# Designing a nanobody against an MmcB-related protein

The target was the DNA repair protein MmcB-related protein from Alphaproteobacteria.

Target sequence: MTRGAARLFEDLGCAVVTEFTLANGRRADVAALAADGGISLVEVKSGVPDFRADAKWSEYLDFCDSLYFAVAPTFPLDLLPGAAICGVILADAWEATILRPAPVQRLAAARRRAMTIRIARVAASRLRAFTDPRL

Starting nanobody, numbered sequentially rather than by an antibody scheme: QVQLQESGGGLVQPGGSLRLSCAASGSISSVYLMGWYRQPPGKQREWVATITSSGRTHYADSVKGRFAISRDNAKNTVYLQMNDLKPEDTAVYYCNAFRPPRTSWGQGTQVTVSS

Predicted starting complex, target first:
């Protein structure tokens, strides 16, 4: 599901970082940075137990303009937060689509700047580690 | 931001066909995921179909084999061909344009399937 969700946002013109750690220590499965600076976070939920175990998903709302849950077609959608809070992505291993678009709640300028810098630093660090691994 | 205008709704008998159109005020080129959603009477808005900029389509199970989404990027228009219409297809149909993180919605067009 993460690969499908990441590909969806890449095909829509976003730069994507997976397994992205926020300043509060939580890790988003996908962070997508749009060309205009818009930030979307995606949380992949593999099933009902996975969703119910995450009591703190609302903390992601402070770090994005839009929050999505990515779920398989069999997931009971009425367990997810409502349309006023998040969007829903329907995903498998390779593909994804928007089942329900997320509302936009714009980040404050300081938080947007911090998130943009953090995304850039994580991406640059991973690229350097991939291309010049240290022993 | 793109503005969307739907057309082509109306009253149709069961088994009939309609084609909905969604005209966009701006380019819906490679950065937009386009879709159709519907709101049946007294129910929440539900997903119907989406089409990627490359033309890949996805459908809700309830409409697979009966509905076809298409797009014409040169005309900035998205279509929903609806065949073999059923009373349960009665809804207000909305066009959607998704460009992360933002979405745009049309005003909606009524489709009524009744004998």
């Amino acid at each position: 599901m993460t690969r499908g969700a990441a590909r969806l946002f890449e095909d829509l013109g976003c730069a994507v970082v997976t397994e992205f750690t926020l300043a509060n220590g939580r890790r988003a499965d996908v962070a997508a940075l749009a060309a205009d600076g818009g930030i979307s976070l995606v949380e992949v939920k593999s099933g009902v137990p996975d969703f119910r175990a995450d009591a703190k998903w609302s903390e992601y709302l402070d770090f994005c303009d839009s929050l999505y849950f990515a779920v398989a077609p069999t997931f009971p959608l009425d367990l997810l937060p409502g349309a006023a809070i998040c969007g829903v992505i329907l995903a498998d291993a390779w593909e994804a689509t928007i089942l329900r678009p997320a509302p936009v709640q714009r980040l404050a300028a300081a938080r947007r700047r911090a998130m943009t810098i953090r995304i850039a630093r994580v991406a640059a660090s991973r690229l350097r580690a991939f291309t010049d691994p240290r022993l | 931001q793109v503005q969307l205008q739907e057309s082509g709704g109306g009253l149709v008998q069961p088994g009939g066909s309609l084609r909905l159109s969604c005209a966009a005020s701006g380019s819906i080129s490679s950065v937009y995921l386009m879709g159709w959603y519907r709101q049946p009477p007294g129910k929440q808005r539900e997903w119907v179909a989406t089409i990627t900029s490359s033309g890949r389509t996805h459908y809700a199970d309830s409409v697979k084999g009966r509905f076809a989404i298409s797009r014409d990027n040169a005309k900035n228009t998205v279509y929903l061909q609806m065949n073999d219409l059923k009373p349960e297809d009665t809804a207000v149909y909305y066009c959607n344009a998704f460009r992360p993180p933002r979405t745009s919605w049309g005003q909606g067009t009524q489709v009524t399937v009744s004998s």

All structures and binding outcomes here were computed, not measured.

## Trial 1: P100R

The starting design served as the first template, the running best against which a variant was compared. Its Pro100, in CDR3, packed against target Phe9, Leu12 and Cys14. Here P100R sharply lowered predicted binding. No reliable complex emerged, perhaps because a long, charged side chain suited this hydrophobic patch poorly.

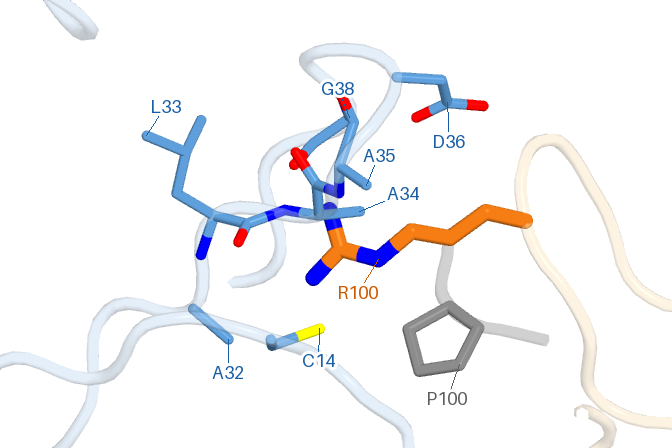
P100R overlaid on the template's pose near target Cys14, Ala34 and Asp36, with the old side chain gray, the new one orange and target residues blue. Throughout, dashed lines are the polar contacts of just the one model drawn; the text follows the consensus of the predictions, so the two can differ.

## Trial 2: P101R

Binder Pro101, next along CDR3, rested on target Gly38 and Asp65. The predicted outcome for P101R was a large loss of affinity. The binder could not be placed with confidence. Arginine might have paired with Asp65, but proline's compact, rigid ring probably mattered more.

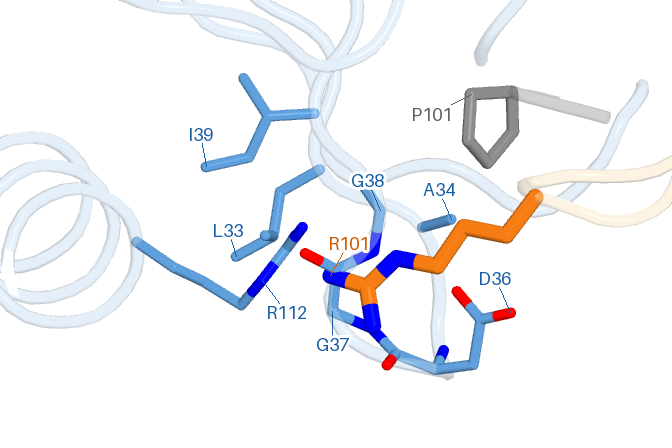
P101R overlaid on the template's pose near target Asp36, Gly38 and Ile39.

## Trial 3: V31L

Binder Val31, in CDR1, only grazed target Leu12. Versus the template, V31L was predicted to be the stronger binder, and it was carried forward. Leucine brushed both Leu12 and Gly13 of the target. Its longer reach may have helped, though such light contacts explained little.

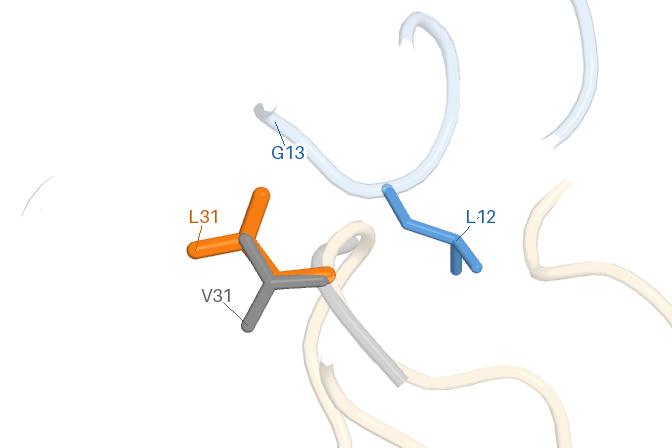
V31L beside target Leu12 and Gly13.

## Trial 4: S54K/N96L

Binder Ser54, in CDR2, had no stable contact, while Asn96, in CDR3, lightly touched target Pro101. Here S54K/N96L raised predicted binding, and both substitutions joined the template. Lys54 formed a salt bridge with target Asp11, and Leu96 packed on target Pro101, which binder Tyr37 stopped covering. Charge pairing and nonpolar packing were both plausible contributors, but neither was tested alone.

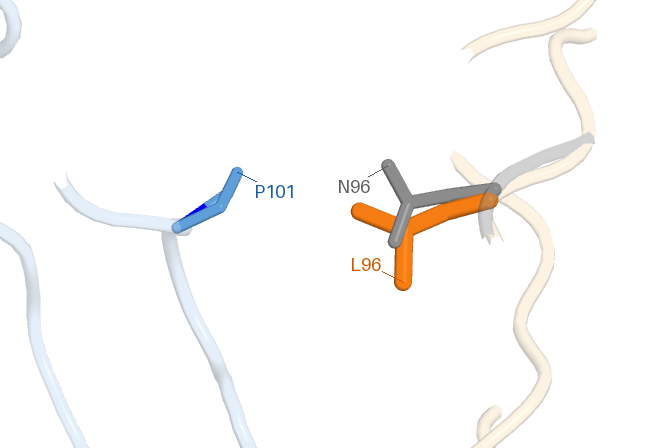
N96L beside target Pro101.

## Trial 5: L33Y

Binder Leu33, in CDR1, lay against target Leu12 and Ile98. For L33Y, the prediction was a steep loss of affinity. No dependable pose was found, suggesting that the aromatic ring was too bulky for this space.

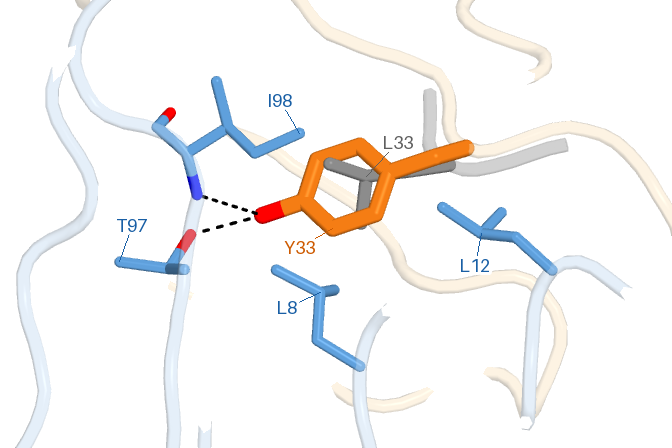
L33Y among target Leu8, Leu12, Thr97 and Ile98.

## Trial 6: L31I

Binder Leu31 skimmed target Leu12 and Gly13. Against the template, L31I was expected to be a much weaker binder. Ile31 held no contact, and the pose shifted. Binder Tyr32 engaged target Thr97 and Ile98, but binder Leu33, Tyr37 and Trp47 each lost an interaction. Isoleucine, like the original valine, branches close to the backbone, which may have suited this loop less well than leucine's shape.

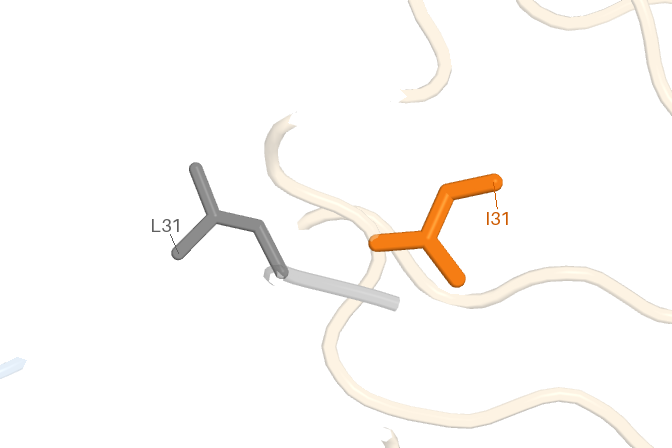
L31I with the template overlaid on the variant's pose and no target residue near enough to draw.

## Trial 7: P100W/T103M

In CDR3, Pro100 covered target Phe9, Leu12 and Cys14, and Thr103 leaned on target Pro101. Here P100W/T103M greatly lowered modelled binding. The complex had no trustworthy arrangement. Tryptophan may have crowded the proline's site, although methionine could have shared the blame.

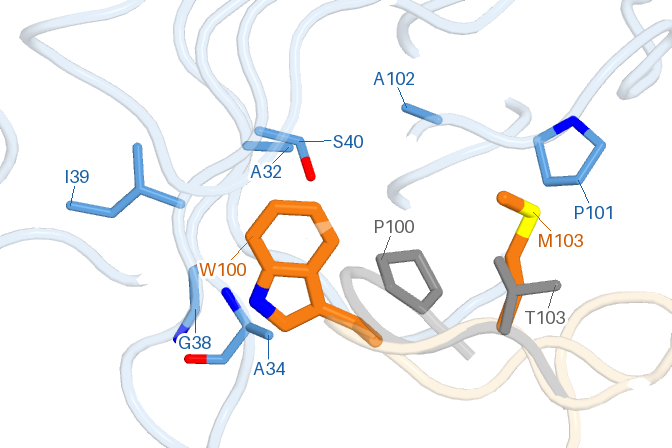
P100W/T103M overlaid on the template's pose near target Ala34, Ser40 and Pro101.

## Trial 8: R56N/P100V

Binder Arg56, in CDR2, made a salt bridge with target Glu95, while Pro100 occupied its hydrophobic patch. The computed outcome for R56N/P100V was a large loss of affinity. Valine kept the proline's partners, but Asn56 abandoned Glu95 and merely grazed target Asp11. Binder Arg102 also lost its salt bridge to target Asp36. The missing charge pairs, a looser CDR3, or both could have been responsible.

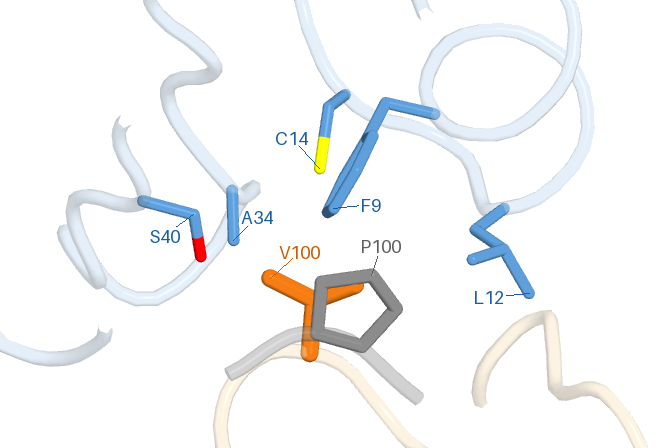
P100V against target Phe9, Leu12 and Cys14.

## Trial 9: L33E

Binder Leu33 offered only nonpolar contact to target Leu12 and Ile98. Versus the template, L33E was predicted to bind more strongly, and it was adopted. Glutamate still packed on Ile98 and added hydrogen bonds to target Thr97 and the Ile98 backbone. Binder Tyr37 gained a bond to the backbone of target Leu99, while Trp47 left target Thr97. A slim side chain with a polar tip could apparently satisfy this target strand in a way that leucine and bulky tyrosine could not.

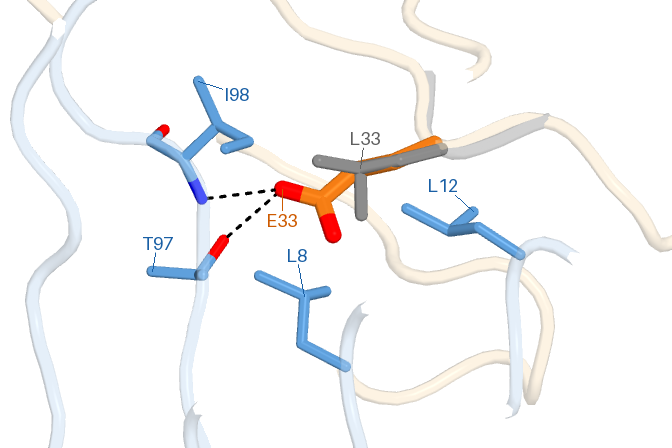
L33E among target Leu8, Leu12, Thr97 and Ile98.

## Trial 10: P100D

Binder Pro100 still sat on target Phe9, Leu12 and Cys14. Here P100D markedly lowered predicted binding. The nanobody took a different pose, with Asp100 making no lasting contact. Both charges had now fared badly, consistent with a site favoring a compact, rigid, nonpolar residue.

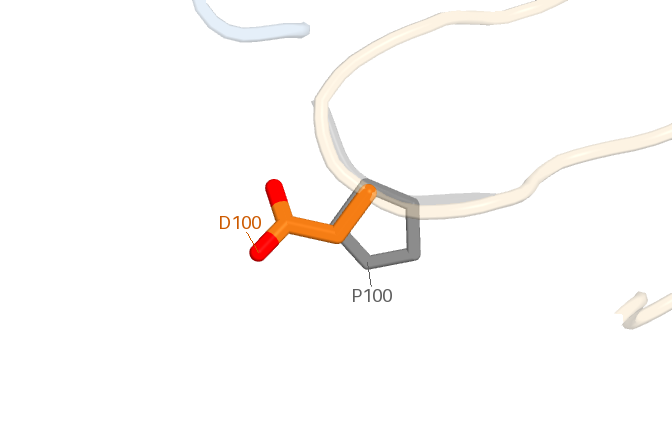
P100D with the template overlaid on the variant's pose and no target residue within drawing range.

## Trial 11: S30T/T103S

Binder Ser30, in CDR1, brushed target Asp11, and Thr103 packed on target Pro101. The predicted outcome for S30T/T103S was essentially no change in affinity, so the template stayed. Both contacts survived, and minor additions elsewhere brought no clear benefit. Exchanging these small hydroxyl-bearing residues seemed well tolerated.

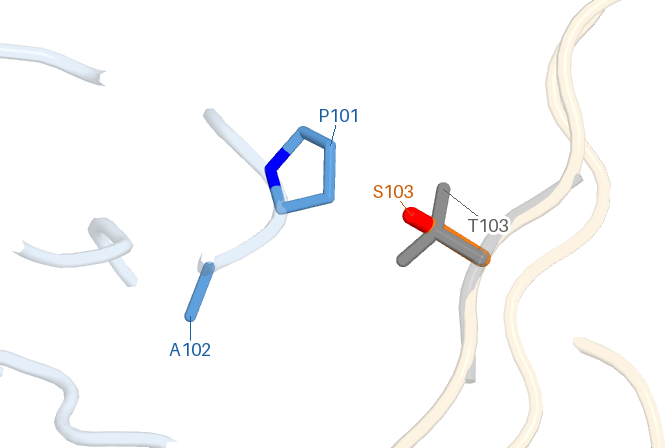
T103S beside target Pro101 and Ala102.

## Trial 12: S53N/R102W

Binder Ser53, in CDR2, hydrogen-bonded to the backbone of target Asp11. Arg102, in CDR3, paired with target Asp36 but lay near the like-charged target Arg106. Compared with the template, S53N/R102W was the stronger predicted binder, and it became the new template.

Asn53 kept the backbone bond and added packing on target Leu12. Trp102 hydrogen-bonded to Asp36 and spread over target Gly38, Asp65, Val104 and Arg106. Binder Pro101 gained contacts with target Ile39 and Ser66, and Glu33 with Leu12, although binder Tyr37 lost its bond to the target Ile98 backbone. Broader packing and relief of repulsion offered a likely explanation, but the two substitutions' shares were unresolved.

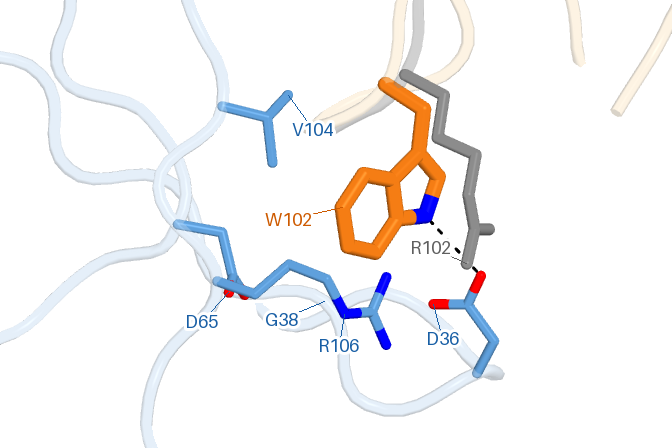
R102W among target Asp36, Gly38, Asp65, Val104 and Arg106.

## Trial 13: R99A

Binder Arg99, in CDR3, had no persistent target contact. Here R99A kept predicted binding about steady, and it was not retained. Alanine made no contact either, suggesting that this side chain contributed little to the interface.

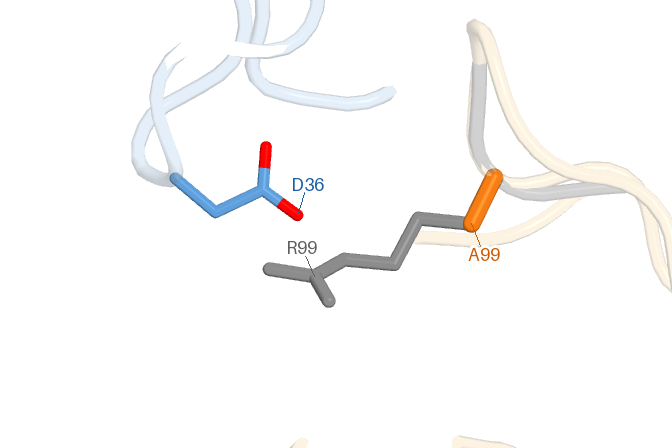
R99A near target Asp36.

## Trial 14: F98D

Binder Phe98, in CDR3, nestled against target Phe9, Leu12, Tyr68 and Ile98. For F98D, the computed result was a severe loss of affinity. No convincing pose remained. Aspartate probably left this hydrophobic pocket unfilled while bringing a charge into it.

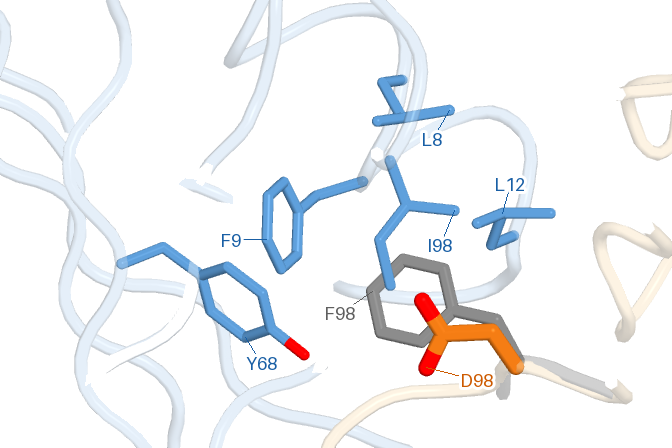
F98D overlaid on the template's pose near target Phe9, Leu12, Tyr68 and Ile98.

## Trial 15: F98L

This substitution replaced the same four-partner ring of binder Phe98 with an aliphatic side chain. Versus the template, F98L was predicted to be a far weaker binder. Leucine reached only target Ile98, and binder Glu33 lost its hold on that residue. Hydrophobicity alone seemed insufficient without the ring's size and flat shape.

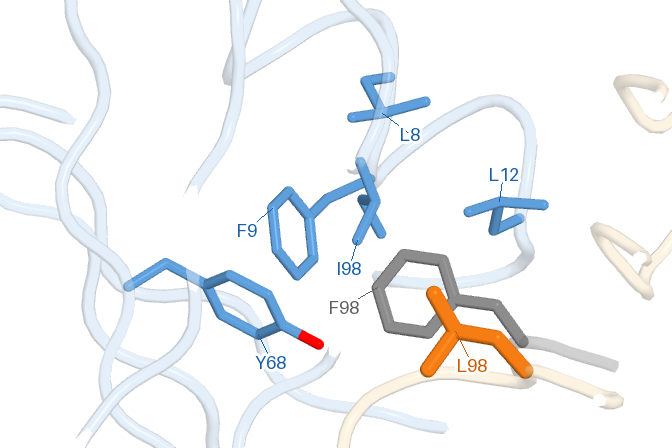
F98L among target Phe9, Leu12, Tyr68 and Ile98.

## Trial 16: F98Y/W102Y

Binder Phe98 filled its pocket, while Trp102 spanned the target surface from Asp36 to Arg106. Here F98Y/W102Y lowered predicted binding, though less drastically than the previous two variants. Tyr98 retained most pocket contacts and hydrogen-bonded to target Tyr68, but lost Phe9. Tyr102 kept only packing on target Val104 and made a hydrogen bond to Arg106. The new bonds apparently did not repay the reduced packing, and either substitution could have caused the decline.

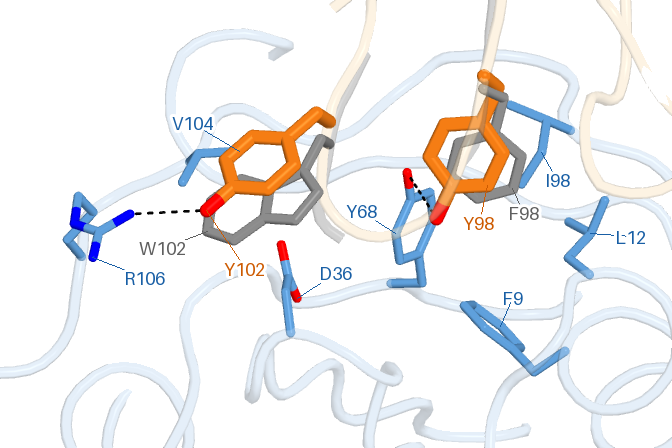
F98Y/W102Y with target Phe9, Tyr68, Val104 and Arg106.

## Trial 17: R56Y/L96R

Binder Arg56 paired with target Glu95, and Leu96 packed on target Pro101. The predicted outcome for R56Y/L96R was a major loss of affinity. Tyr56 made no stable contact. Arg96 still touched target Pro101, but binder Glu33 lost its bonds to target Thr97 and Ile98. The broken salt bridge and the new charge at position 96 were both possible causes.

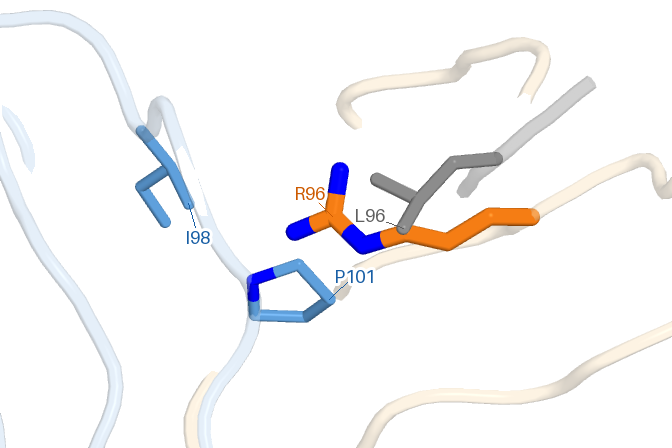
L96R beside target Ile98 and Pro101.

## Trial 18: L96E

Binder Leu96, resting on target Pro101, was this time replaced alone. Against the template, L96E was expected to bind far more weakly. Glutamate kept that contact, yet binder Tyr37, Trp47 and Thr50 lost interactions with target Leu99, Leu90 and Thr97, respectively. A charge here probably unsettled the neighboring interface.

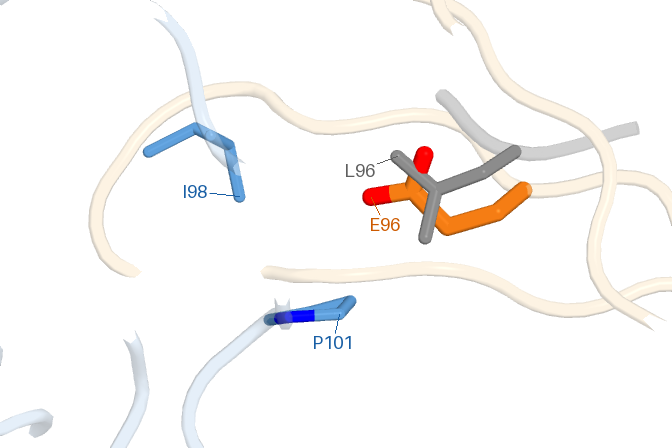
L96E beside target Ile98 and Pro101.

## What the target wants from a binder

The best design came from trial 12 and carried V31L/L33E/S53N/S54K/N96L/R102W. It was predicted to bind far better than the starting nanobody, with a confidently modelled interface.

Final sequence: QVQLQESGGGLVQPGGSLRLSCAASGSISSLYEMGWYRQPPGKQREWVATITNKGRTHYADSVKGRFAISRDNAKNTVYLQMNDLKPEDTAVYYCLAFRPPWTSWGQGTQVTVSS

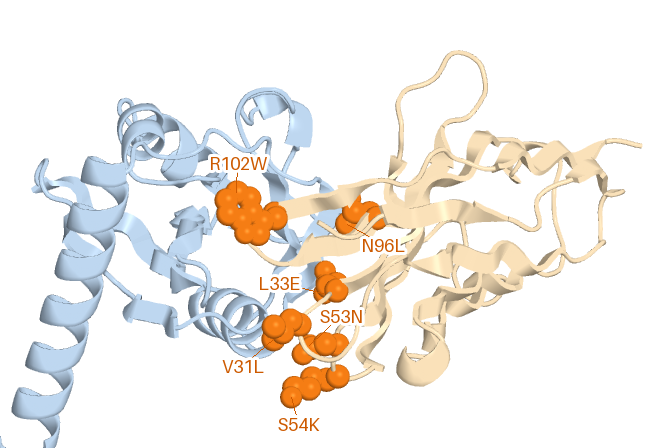
The final complex, with the target pale blue, the binder pale orange and side chains that differ from the start shown as orange spheres.

The predictions favored a closely fitted hydrophobic core in CDR3: binder Phe98 and Pro100 over the target surface around Phe9 and Leu12, with Pro101 beside them. At binder position 33, they favored glutamate, which could hydrogen-bond to the target strand at Thr97 and Ile98, and at position 31, leucine. Framework residues Tyr37, Trp47 and Trp105, along with Thr50 and His58 of CDR2, also contacted the target but were never varied.

Support for other binder positions came mainly from paired substitutions. It pointed to nonpolar Leu96 on target Pro101, a broad Trp102 ring near target Arg106, Asn53 and Lys54 near target Asp11, and a positive Arg56 facing target Glu95. Binder positions 30, 99 and 103 tolerated the small residues tried.

The predictions argued against charge at binder positions 96, 98, 100 and 101, an aromatic ring at 33, isoleucine at 31, and shrinking the phenylalanine at 98.